Side-chain edits in a minibinder against a Maleae pectinesterase inhibitor domain-containing protein

The helical site on this pectinesterase inhibitor domain-containing protein from Maleae mixes leucines with amides, threonines and charged residues. A binder must cover the nonpolar patches without stranding polar groups that would otherwise bond to water. Every structure and outcome here comes from prediction, and none from experiment.

Target sequence: MDEDPDLFSACQGTLDVGLTSAQSIVNYLSSIPREADPRAVVALNDCVEAFGTAAGRIRSSLKQMLLLSSPSSPSFRLEINNVLTWITGAIDDGDTCTEGFKEVVEGPLKTDISNRAEDYKKVTENALALVRTVAEKQAP

Starting binder, 68 residues: SDEEKEELKEAVLEKFDKAIKLAKNNPELKEYIEDMKEEFESTKRPIMEYLELNLEKVEMLIEIAEKN

In the starting model, the binder's third helix (E49, Y50, L53, K57, M60, L61) lies along the target from R77 to G89. The binder's second helix adds Y32 and E39, and the connecting loop adds T43 and I47. Each variant is built on, and compared with, the best design so far, called the working design. All edits are to the binder.

1. With Y to W at position 50, L to F at position 53 and L to Q at position 61, predicted affinity falls sharply. The original residues cover target T85 and G89, L84 and T85, and L78, respectively. The variant has no reliable placement, so crowding by the larger rings and loss of a nonpolar contact are only possible explanations.

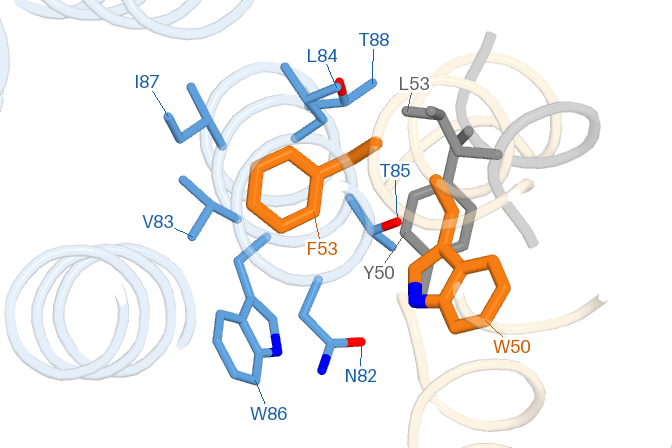
L to F at position 53 and Y to W at position 50, laid onto the earlier pose near target L84, T85 and T88, with old side chains gray, new ones orange and target residues blue. Here and below, any dashes link polar atoms that lie close in one sampled model; the text goes by what most predictions agree on, which may be fewer bonds.

2. R to W at position 45, K to R at position 57 and M to K at position 60 are strongly disfavored by the calculation. Binder W45 gains target T96, and the new arginine keeps the hydrogen bond to target N82. However, binder K60 only grazes target L78, where methionine lay against R77, L78 and N81. A positive charge plausibly suits this spot poorly, beside a leucine and an arginine.

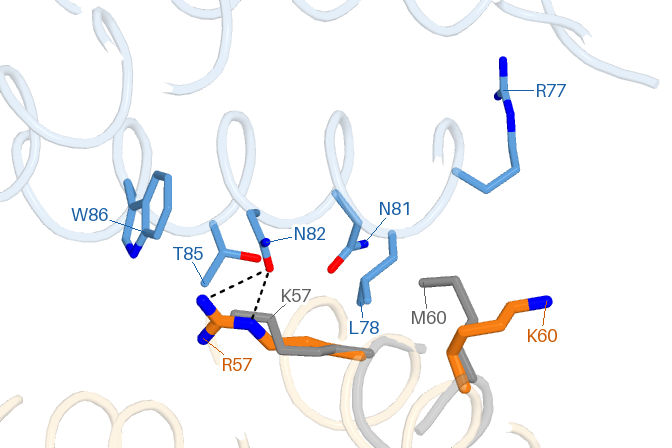
K to R at position 57 and M to K at position 60, with target R77, L78, N81 and N82.

3. Combining E to K at position 49, N to Q at position 54 and M to A at position 60 lowers predicted affinity greatly. No dependable pose emerges. Lysine reverses the charge that paired with target R132, and alanine probably falls short of target L78. Binder N54 had only brushed target T85.

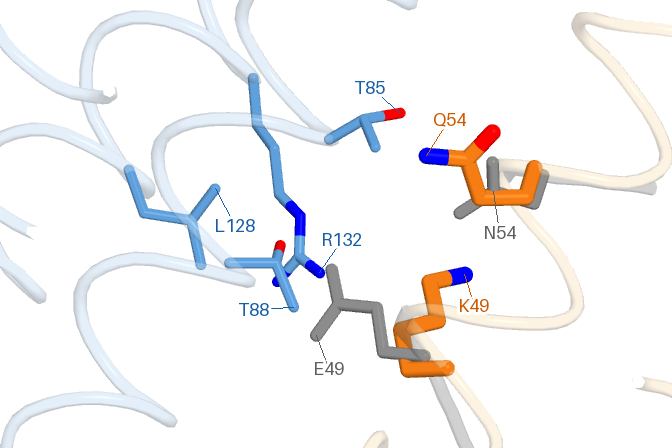
E to K at position 49 and N to Q at position 54, with target T85, T88 and R132.

4. K to E at position 21 with Y to W at position 50 brings a large drop in predicted affinity. The model cannot settle on a placement. Binder K21 had no lasting target contact, which casts suspicion on the larger ring over target T85 and G89, although an indirect effect of the charge reversal remains possible.

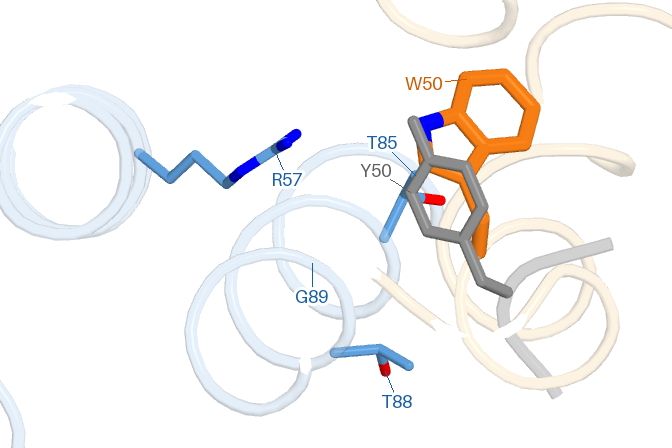
Y to W at position 50, laid onto the earlier pose near target T85, T88 and G89.

5. For E to D at position 49, M to T at position 60 and L to A at position 61, predicted affinity falls steeply. The pose is uncertain. Every side chain becomes shorter, which could pull the acid away from target R132 and uncover target L78.

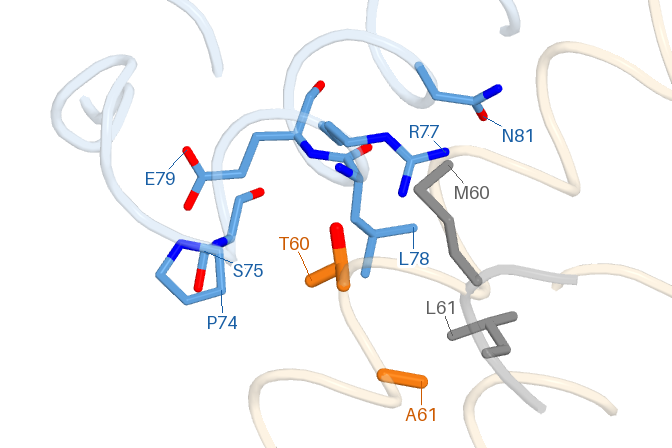
M to T at position 60 and L to A at position 61, laid onto the earlier pose near target R77, L78 and N81.

6. The calculation heavily disfavors Y to E at position 32, Y to Q at position 50 and L to I at position 53. It finds no convincing pose. The edits remove the rings lying on target L78 and T85 and reshape the side chain against L84, so lost packing is a reasonable guess.

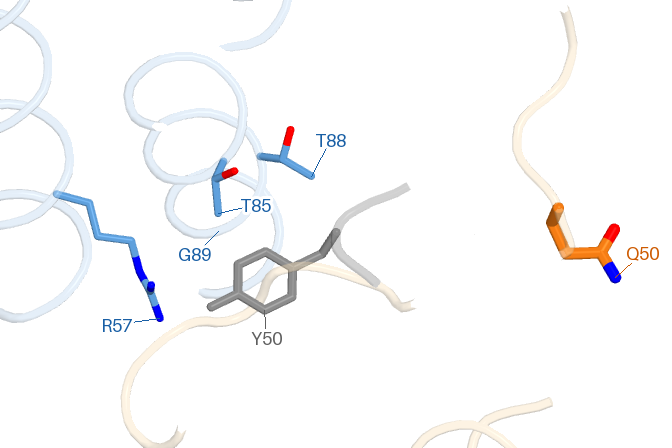
Y to Q at position 50, laid onto the earlier pose near target T85, T88 and G89.

7. After K to E at position 57 and L to I at position 61, predicted affinity is much lower. Placement is again unresolved. The lysine lay across target N81, N82 and T85, hydrogen bonding to N82, and glutamate is shorter and cannot donate that bond. Isoleucine may also fit target L78 differently. The starting binder remains the working design.

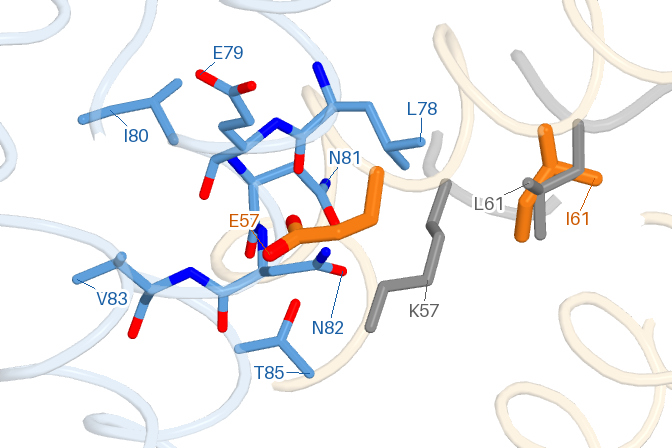
K to E at position 57 and L to I at position 61, laid onto the earlier pose near target L78, N81 and N82.

8. With S to N at position 42, I to S at position 47 and Y to W at position 50, predicted affinity rises. Binder S47 trades isoleucine's contact with target T88 for hydrogen bonds to D92, including one through the backbone. Binder W50 rests on target T85 and T88, while position 42 still has no steady contact. Binder K57 gains a hydrogen bond to target N81 and binder E63 a salt bridge to target R77, though binder E39 loses its bond to target W86. Since tryptophan fared badly in variants 1 and 4, the smaller residue at 47 may make room for it. All three edits enter the working design.

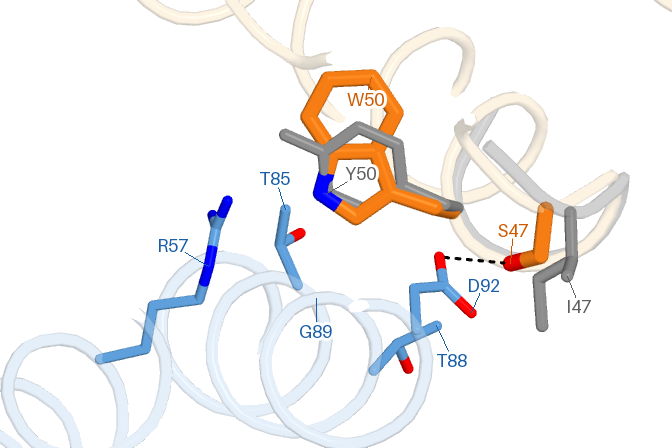
Y to W at position 50 and I to S at position 47, with target T85, T88 and D92.

9. K to A at position 57, M to F at position 60 and L to R at position 61 cut predicted affinity sharply. Binder F60 and R61 still reach target L78, but F60 lacks methionine's contact with N81. Alanine gives up the hydrogen bonds to target N81 and N82 and the packing on T85, which looks like the main cost.

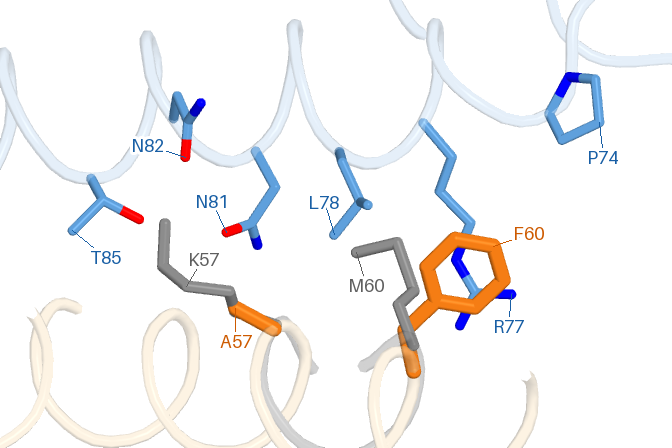
M to F at position 60 and K to A at position 57, with target L78, N81, N82 and T85.

10. R to Y at position 45, M to F at position 60 and E to N at position 63 are disfavored by the calculation. Binder Y45 keeps target T96 but loses E99, and neutral N63 abandons the salt bridge to target R77. Binder F60 covers target R77 and L78, but both it and K57 lose an interaction with N81. Removing complementary charges at both ends of the site may contribute.

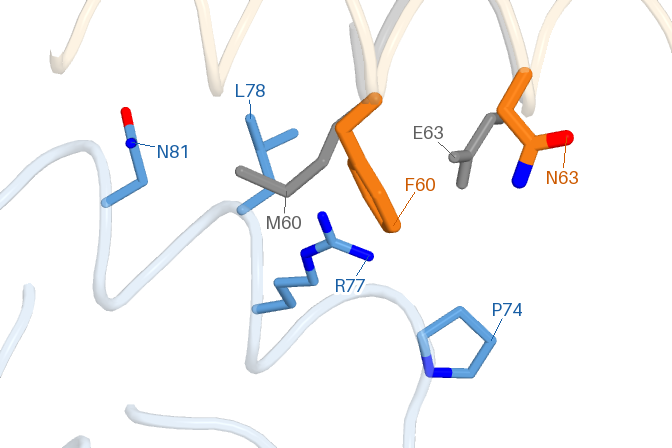
M to F at position 60 and E to N at position 63, with target R77, L78 and N81.

11. Under R to L at position 45, K to H at position 57 and E to W at position 63, predicted affinity drops a long way. No trustworthy pose results. Nonpolar groups replace the charges facing target E99 and R77, and histidine probably lacks lysine's reach toward target N81 and N82.

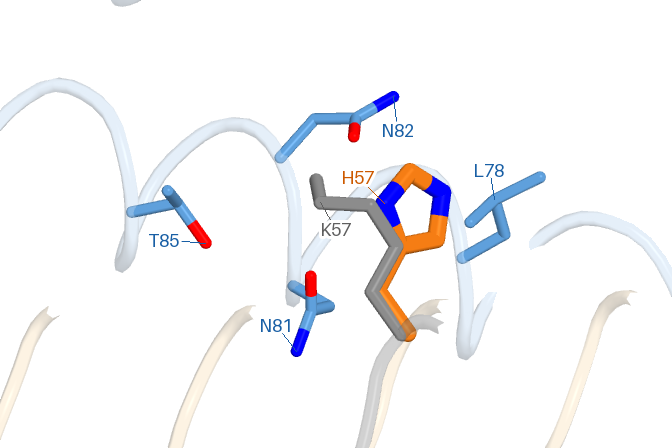
K to H at position 57, laid onto the earlier pose near target N81, N82 and T85.

12. Y to M at position 32, K to P at position 57 and I to Q at position 64 produce a steep fall in predicted affinity. The binder adopts a different pose, with P57 against target N82 and W86. Binder M32 loses tyrosine's hold on target L78 and N82, and Q64 loses a faint contact with L78. Proline cannot donate hydrogen bonds and may distort the third helix.

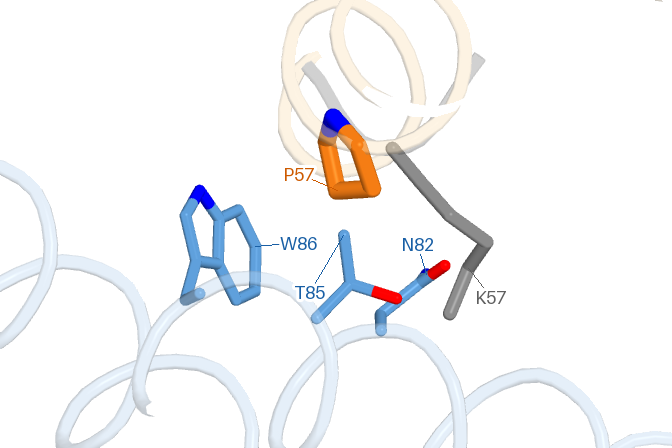
K to P at position 57, with the old binder laid onto the new pose near target N82, T85 and W86.

13. With E to L at position 49 and W to S at position 50, predicted affinity is essentially unchanged. Binder L49 stays on target T88 without the salt bridge to R132, and S50 merely skims T88 and D92. Binder E39 swaps its salt bridge to target R57 for a hydrogen bond to W86, K57 shifts a bond from target N81 to T85, and E63 releases target R77. The new bonds may offset the losses, and the tryptophan appears dispensable in this setting. Neither edit is kept.

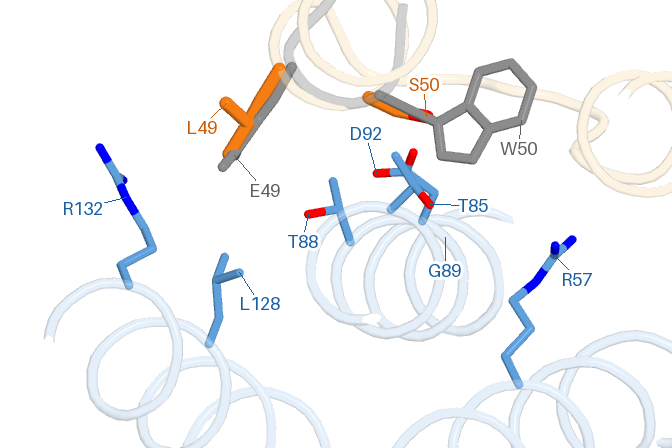
W to S at position 50 and E to L at position 49, with target T85, T88, D92 and R132.

14. Given E to F at position 39, S to G at position 47 and E to D at position 49, predicted affinity falls. Binder F39 and D49 lose the salt bridges to target R57 and R132, and G47 keeps only the backbone bond to target D92. Because variant 13 tolerates losing both bridges, the missing serine hydroxyl or the lack of replacement bonds may matter more.

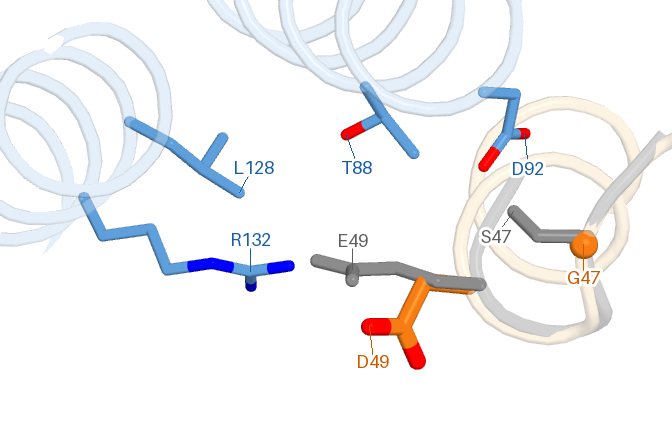
E to D at position 49 and S to G at position 47, with target T88, D92 and R132.

15. P to F at position 46 and K to F at position 57 are strongly disfavored by the calculation. The binder's position is left undetermined. Phenylalanine cannot reproduce lysine's hydrogen bonds to target N81 and N82. The proline hardly meets target D92 but may help shape the loop.

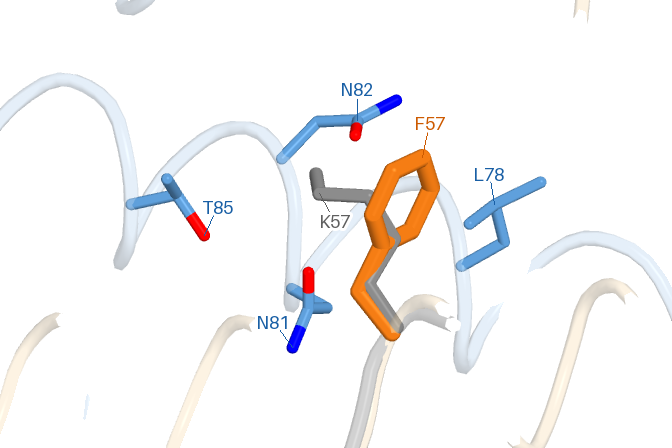
K to F at position 57, laid onto the earlier pose near target N81, N82 and T85.

16. T to F at position 43 and M to I at position 60 raise predicted affinity. Threonine had only grazed target R57, whereas binder F43 lies against R57, G89 and D92. A flat ring can cover an arginine and approach the backbone exposed at a glycine, which plausibly explains the gain. Binder I60 keeps target R77 and L78 while losing N81, and its separate effect is unknown. Both edits join the working design.

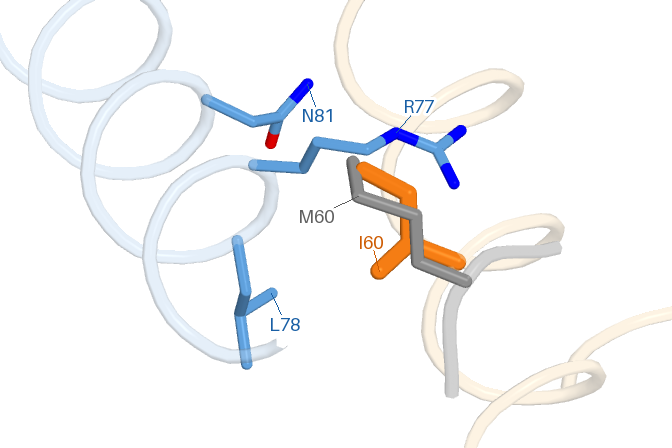
M to I at position 60, with target R77, L78 and N81.

17. With Y to F at position 32, W to K at position 50 and K to Q at position 57, predicted affinity falls sharply. The model offers no firm pose. Binder F32 lacks the hydroxyl for bonding to target N82, and Q57 is shorter than the lysine that also bonded there. Binder K50 replaces a ring over target T85 and T88 with a charge.

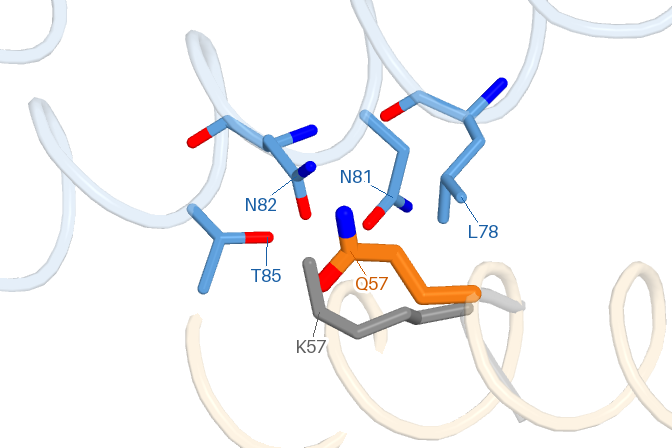
K to Q at position 57, laid onto the earlier pose near target N81, N82 and T85.

The best design overall is variant 16, which carries N42, F43, S47, W50 and I60. Its interface is modelled with confidence, and its predicted affinity is far above that of the start.

Final binder: SDEEKEELKEAVLEKFDKAIKLAKNNPELKEYIEDMKEEFENFKRPSMEWLELNLEKVEILIEIAEKN

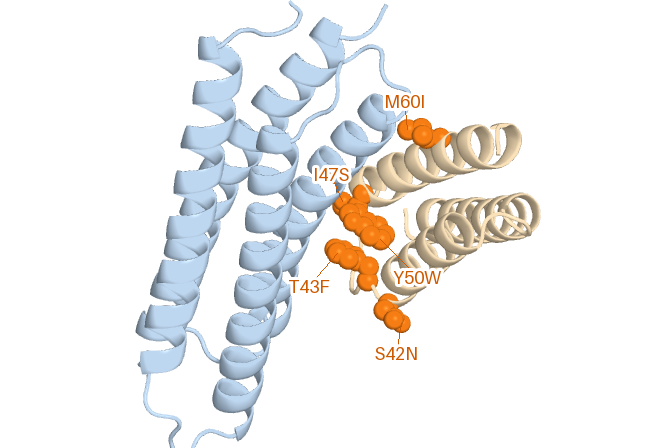
The whole final complex, with the target pale blue, the binder pale orange and side chains that differ from the start as orange spheres.

The predictions favor a binder that holds target N81 and N82 with hydrogen bonds and surrounds them with nonpolar packing. Binder K57 bonds to both amides, Y32 to N82, and the backbone of L53 to N81. Every variant replacing K57 is strongly disfavored, although none changes it alone. Target L78 is covered by binder Y32, I60 and L61, and target L84 and T88 by binder L53.

In the binder's loop, the favored combination has an aromatic ring at 43 over target R57 and G89, and a small hydrogen-bond donor at 47 for target D92. W50 packs on target T85 and T88, but appears only in disfavored variants while I47 remains. At the edges, binder E39, R45 and E63 complement target R57, E99 and R77, though the bridges from E39 and E63 can be lost when other bonds form.

The calculations suggest avoiding replacement of K57, loss of the tyrosine at 32, and short or charged side chains at 60 and 61. Since the edits always come in groups, each of these preferences is an inference.